# Remodelling a minibinder against a Corynebacterium MBL fold metallo-hydrolase

The surface covered by the binder combined strands, a short stretch of helix and loops near the N-terminus of the target, an MBL fold metallo-hydrolase from Corynebacterium. It offered hydrophobic side chains, accessible backbone groups and positively charged arginines.

Target sequence, possibly a single domain of the protein: MHNRRFNPVLVTSPVRTRSDLFGALANVLYPAERRAPTNLDGLADLLRETRVRRVIVSHWELNDDDSRQLSRVFKDVGVELVR

Starting minibinder, 74 residues long: MELKGLSDEEIKKLAKEIIEEVKERKKNGSEEDIKSQAANELFQELYEIDDSYDETDLLKFAYEIVVEVFKAMQ

Folding the sequences together gives this model.
């Protein structure tokens, strides 16, 4: 898994909460037994570990505060978010 | 979409193999979790064969193939 390069990654399920995004990314990028992140630091770790460069989200339905916080994490790690 | 030396039937066969493997790994996964994983894996295989396409377009194509093949497997 650590050498697997998914770039870009497509998230097809609707993202209504932060947990939806964390779960969708872990579903694609982590092995089945590894749990999804539960917070923004964990999301940043996921993005760093997996070396994904672009994440495409088909249905971004988060509120403004969560959208800003998540966009900040992607920007800080250097991963493109297409929503 | 035309890939170097791969017919539509070969792409669909590859998609079916990936879906079957993903189903085994994700026995408790939702249908959408399985399709999402399979689409991203199919994209990787196709891009390794032919990297001349826009990555986003190829990934969307891979998802459409997975959805089609998954439906036919029902």
């Amino acid at each position: 898994m650590h050498n697997r390069r998914f770039n870009p990654v497509l998230v097809t399920s609707p993202v209504r909460t932060r947990s939806d995004l964390f779960g969708a990314l872990a579903n694609v990028l982590y092995p089945a037994e590894r749990r999804a992140p539960t917070n923004l630091d964990g999301l940043a770790d996921l993005l760093r570990e997996t070396r994904v460069r672009r994440v495409i989200v088909s249905h971004w339905e988060l509120n403004d505060d969560d959208s800003r916080q998540l966009s900040r994490v992607f920007k800080d790690v250097g991963v493109e978010l297409v929503r | 979409m035309e890939l170097k030396g791969l017919s539509d039937e070969e792409i669909k066969k590859l998609a079916k193999e990936i879906i079957e493997e993903v189903k085994e790994r994700k026995k408790n996964g939702s249908e959408e979790d399985i399709k999402s994983q399979a689409a991203n894996e199919l994209f990787q295989e196709l891009y390794e064969i032919d990297d001349s396409y826009d990555e986003t377009d190829l990934l969307k194509f891979a998802y459409e193939i997975v959805v089609e093949v998954f439906k036919a497997m029902q």

Helix 2 of the binder lay against target residues including R4, F6, N27 and V28, and the preceding loop also reached N27. Helix 3 covered the target's P8, V9, L10, T12, R54 and I56.

All structures and effects described here were computed by prediction, and none was measured. Every change was made in the binder, starting from the best design so far.

## Q44->N/E55->D

With Q44->N/E55->D applied, predicted binding was maintained. In helix 2, Q44 had only grazed target R5 and F6, whereas N44 rested against target R4 and hydrogen-bonded to the backbone of R5. In helix 3, D55 preserved the glutamate's contact with target P8 and its salt bridge to R54. The starting design was retained.

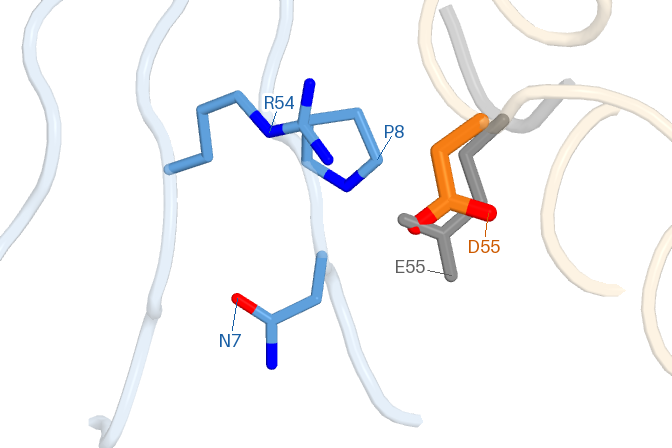
E55->D beside target N7, P8 and R54, with the old side chain in gray, the new one in orange and target residues in blue. In every panel, a dashed line is a polar contact in that particular model; the text follows the consensus of the predictions, so the two can differ.

## E41->S/F43->N

Computationally, the binder carrying E41->S/F43->N bound less favorably than the starting design. Both residues lay in helix 2, where E41 had paired with target R4 and touched F6, while F43 had covered target P8. The variant could not be placed reliably on the target. Small polar side chains may have left too little packing surface, although neither change could be blamed individually. Both were discarded.

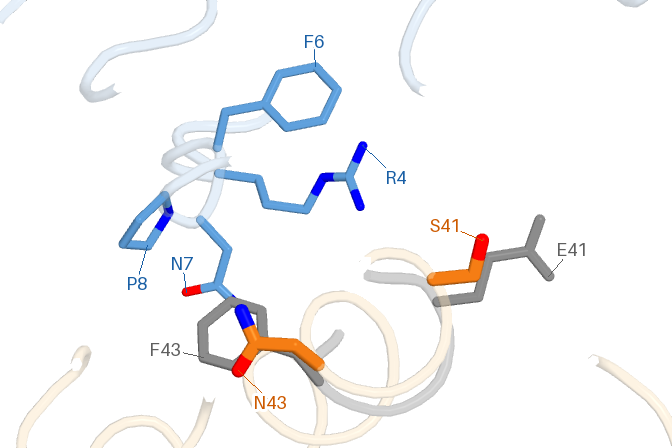
E41->S/F43->N with target R4, F6, N7 and P8.

## Q37->I/E41->Q

The Q37->I/E41->Q variant was predicted to bind about as well as the starting design. In helix 2, Q37 had skimmed target F6, N27 and V28, while I37 settled against N27. Neutral Q41 lost the salt bridge to target R4 and the contact with F6. Elsewhere, binder K26 and D33 lost contacts with target N27, while binder E32 reached target S13 and binder S36 bonded to the backbone of target L10. Gains and losses may have cancelled, and the pair was not kept.

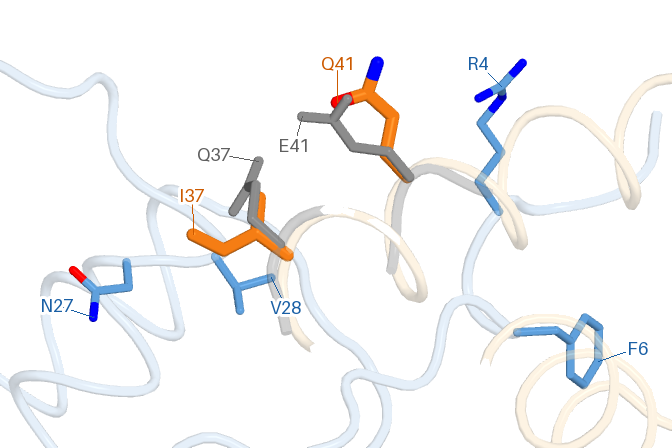
Q37->I/E41->Q with target R4, F6, N27 and V28.

## E55->D

In the presence of E55->D alone, modelled binding appeared unaffected. Aspartate is shorter than glutamate by a methylene group, yet it still met target P8 and paired with R54, suggesting that either acid could span the gap. The starting design remained the best design so far.

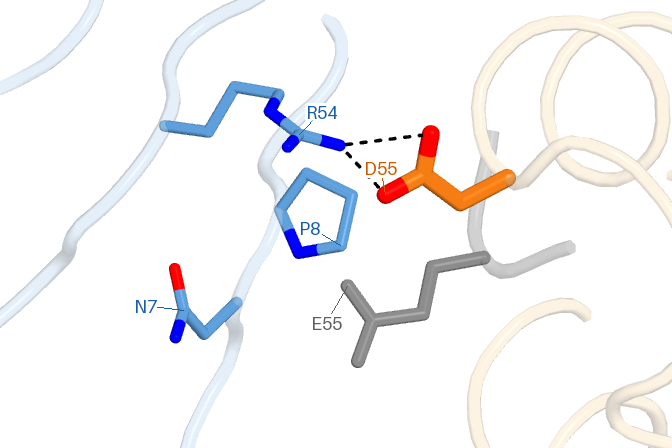
E55->D with target N7, P8 and R54.

## D33->N/Q37->K

With D33->N/Q37->K applied, predicted binding was greatly enhanced. In helix 2, N33 kept the aspartate's packing and backbone hydrogen bond with target N27. K37 replaced the glutamine's glancing contacts by lying against target V28 and hydrogen-bonding to its backbone.

Lysine suits such a site because its hydrocarbon stem can cover a valine while its amino group reaches a carbonyl. The new contacts pointed to K37, but removing the charge at position 33 may also have mattered. Both changes were carried forward.

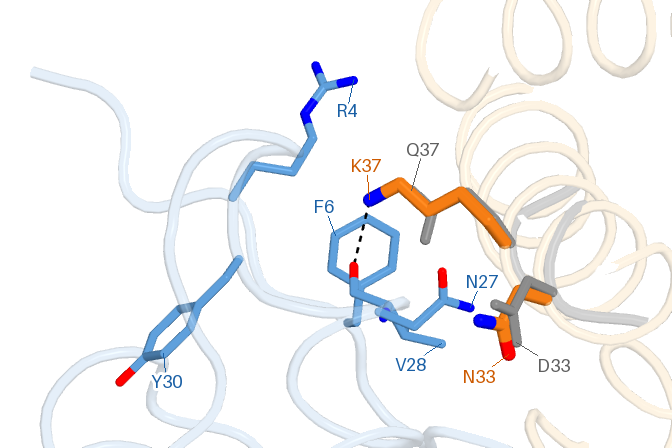
D33->N/Q37->K with target R4, F6, N27, V28 and Y30.

## E32->P

Computationally, the binder carrying E32->P bound far less favorably than the best design so far. E32, early in helix 2, had been only lightly in touch with target T12 and S13, and proline made no lasting contact. So small a loss hardly explained the result. Proline restricts the backbone and lacks an amide hydrogen, so it may have altered the start of the helix. E32 was retained.

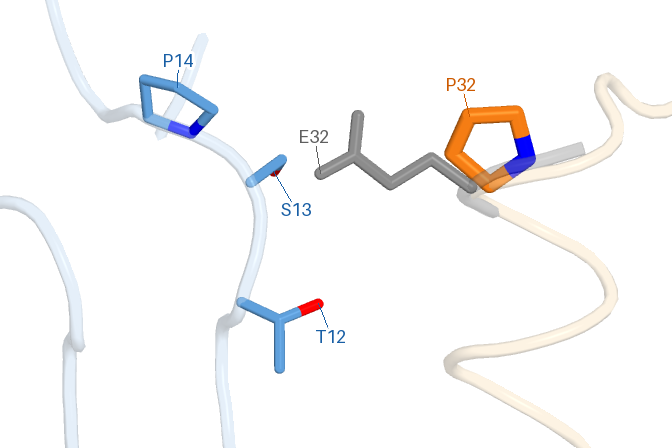
E32->P with target T12, S13 and P14.

## N33->S

The N33->S variant was expected to bind less avidly than the best design so far. Serine preserved the backbone hydrogen bond to target N27 but no longer packed against that residue. Binder K26 also lost its bond to the N27 backbone, and binder N40 its contact with target F6. The larger asparagine probably helped to seat this region, and it was kept.

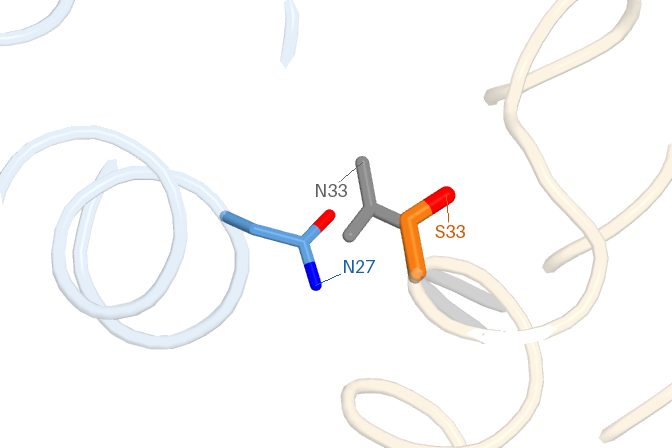
N33->S with target N27.

## Q44->R/L59->F

In the presence of Q44->R/L59->F, modelled binding appeared sharply diminished. Q44 had leaned on target R4, whereas R44 merely brushed N7, P8 and V9. In helix 3, L59 had spanned target P8, V9 and L10, but F59 met only L10. The binder shifted, separating its N40 from target F6 and its T56 from target I56.

The rigid ring may have fitted poorly against the strand, or arginine may have been unwelcome near an already positive loop. The variant did not distinguish these explanations, and it was discarded.

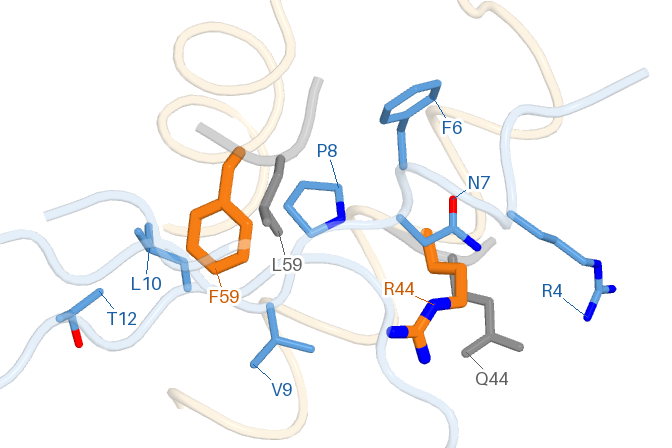
Q44->R/L59->F with target R4, F6, N7, P8, V9, L10 and T12.

## Q44->D

With Q44->D applied, predicted binding held steady. Position 44 exchanged packing against target R4 for a hydrogen bond to N7, and binder Y63 gained a hydrogen bond to target T12. Polar groups must shed water to form such bonds, which may explain the lack of a net benefit. Q44 stayed.

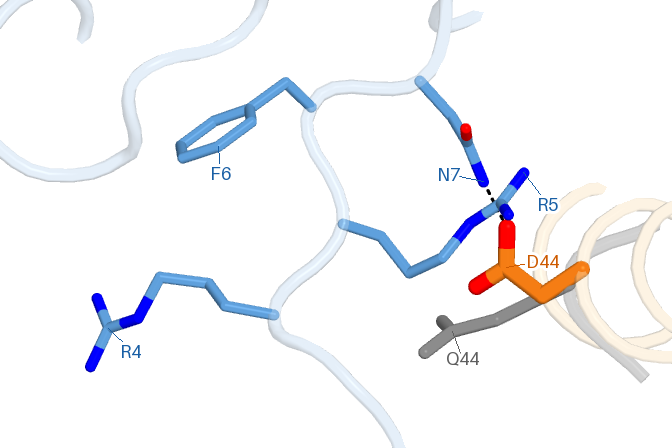
Q44->D with target R4, R5, F6 and N7.

## E45->D

Computationally, the binder carrying E45->D bound more favorably than the best design so far. E45, in helix 2, had made no persistent contact, but D45 formed a salt bridge with target R4. One helical turn away, binder E41 also packed against that arginine and regained the salt bridge seen in the starting design. Since the charge was unchanged, the benefit probably came from better placement of the carboxylate on a shorter, less flexible side chain. D45 was carried forward.

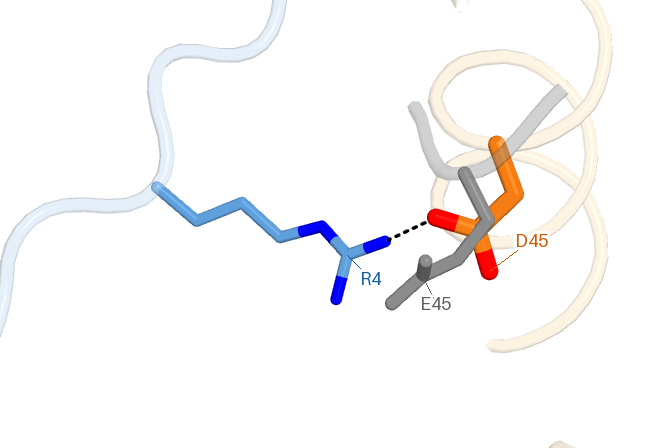
E45->D with target R4.

## Q44->N

The Q44->N variant was predicted to bind less avidly than the best design so far. Q44 now lay against target F6, and asparagine traded that contact for a hydrogen bond to the backbone of target R5. Binder E41 also lost its packing and salt bridge with target R4.

The same change had been tolerated alongside E55->D in the starting design. Its cost therefore seemed to depend on the surrounding residues, which had given glutamine a different role. It was not adopted.

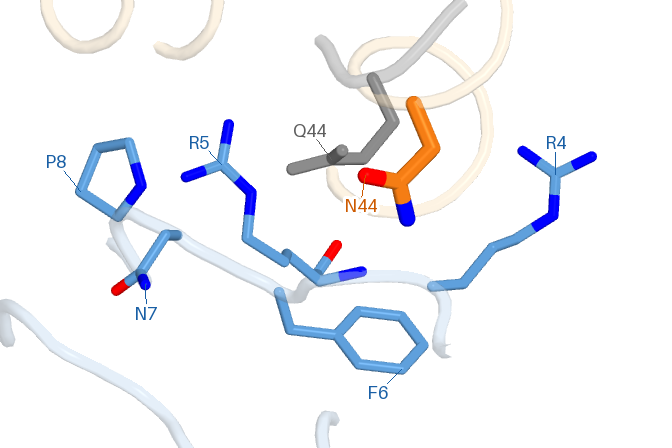
Q44->N with target R4, R5, F6, N7 and P8.

## E32->R/N40->K

In the presence of E32->R/N40->K, modelled binding appeared greatly diminished. E32 had hydrogen-bonded to target T12. N40, midway along helix 2, had nestled against target F6 and V28 while bonding to the backbone of L10. No dependable arrangement of the complex emerged for the variant. A long, charged lysine may have been hard to accommodate there, and both changes added positive charge near an arginine-bearing surface. Their separate effects were unknown, and neither was kept.

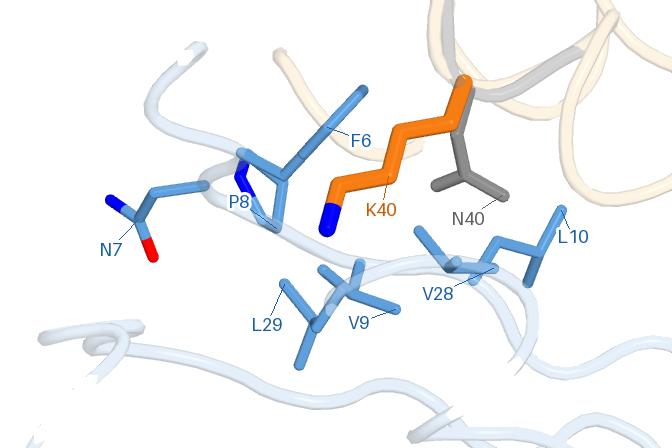
N40->K, with the variant laid onto the earlier design's pose, beside target F6, N7, P8, V9, L10, V28 and L29.

## E41->I

With E41->I applied, predicted binding was enhanced. Isoleucine gave up the glutamate's packing and salt bridge with target R4 but stayed against F6. A branched hydrocarbon plausibly suited that aromatic ring better, while binder D45 still supplied a partner for the arginine. The serine and glutamine tried here earlier, each with a second change, had removed the charge without offering a comparable hydrophobic surface. I41 was carried forward.

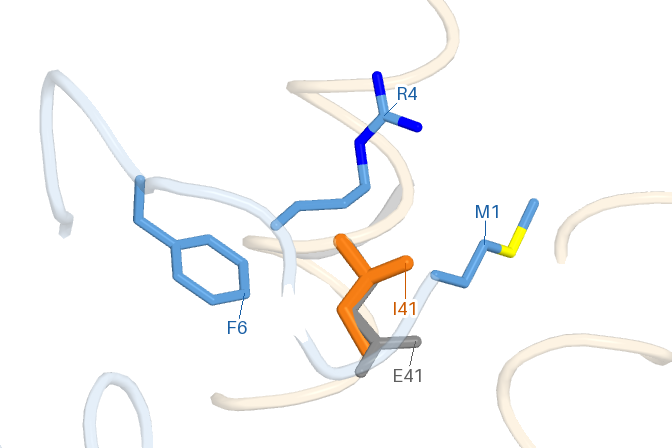
E41->I with target M1, R4 and F6.

## S36->A

Computationally, the binder carrying S36->A bound less favorably than the best design so far. S36, in helix 2, had made marginal contact with target L10, T12, N27 and V28. Alanine remained near all but L10, and binder E32 lost its hydrogen bond to target T12. The serine hydroxyl may have supported the local geometry indirectly. S36 was retained.

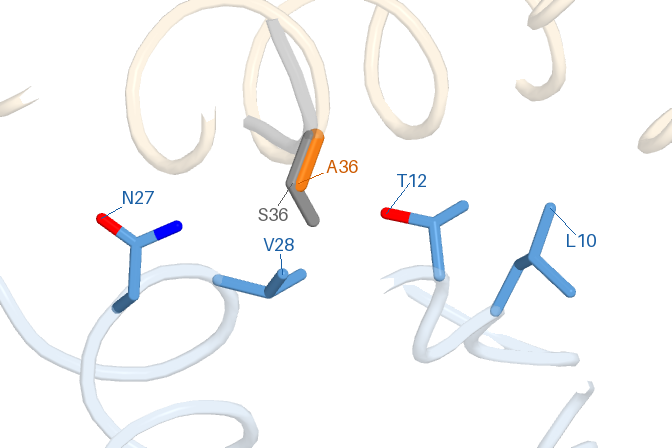
S36->A with target L10, T12, N27 and V28.

## K26->P

The K26->P variant was expected to bind less avidly than the best design so far. From the loop before helix 2, K26 had hydrogen-bonded to both the side chain and the backbone of target N27. Proline, which cannot donate hydrogen bonds, made no stable contact. Losing this attachment probably accounted for the decline, and K26 stayed.

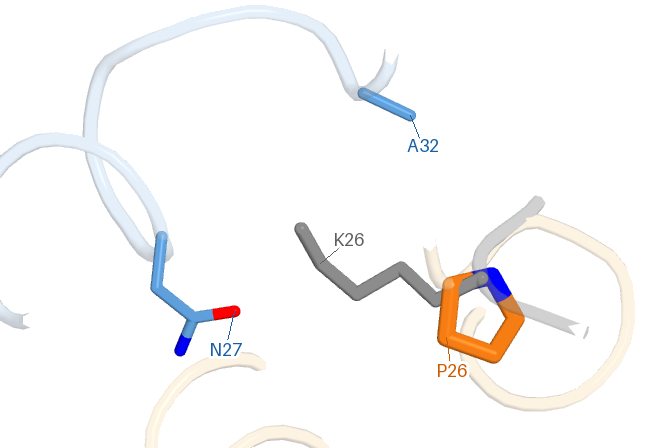
K26->P with target N27 and A32.

## A39->I

In the presence of A39->I, modelled binding appeared unaffected. A39, in helix 2, had not consistently reached the target. Isoleucine just reached target L10 and T12, and binder E32 gained contact with target S13. The added bulk apparently buried too little surface to matter, and the change was not kept.

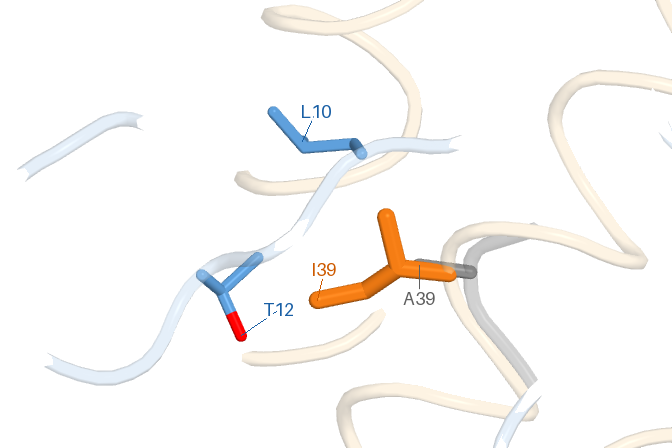
A39->I with target L10 and T12.

## D33->N/Q37->K/E41->I/E45->D

The best design overall combined D33->N/Q37->K/E41->I/E45->D, all in helix 2. It was predicted to bind far better than the starting design, and its interface was modelled with confidence.

Final sequence: MELKGLSDEEIKKLAKEIIEEVKERKKNGSEENIKSKAANILFQDLYEIDDSYDETDLLKFAYEIVVEVFKAMQ

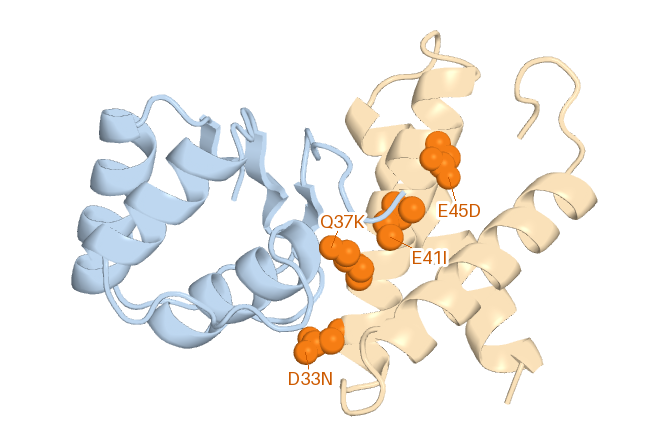
The whole final complex, with the target in pale blue, the binder in pale orange and side chains that differ from the start as orange spheres.

## What the target wanted from a binder

Around target N27 and V28, the predictions favored hydrogen bonding combined with close packing, supplied by binder K26 and the jointly introduced N33 and K37. At target F6, they favored hydrophobic I41, flanked by the amides N40 and Q44, which also bonded to the target backbone at L10 and N7, respectively. Target R4 was better served by aspartate than by glutamate at binder position 45. Near target T12, the preferred binder residues were hydrogen-bonding E32 and small, polar S36.

Binder F43, T56, L59 and Y63 covered the patch formed by target P8, L10, T12 and I56, although none was changed alone. Either acid served at position 55, opposite target R54, and extra bulk at position 39 brought no benefit.

The predictions disfavored proline at binder positions 26 and 32, and smaller side chains at 33, 36 and, once D45 was present, 44. With individual causes unresolved, they also disfavored small polar residues at 41 and 43 together, positive charges at 32 and 40 together, and arginine at 44 combined with phenylalanine at 59.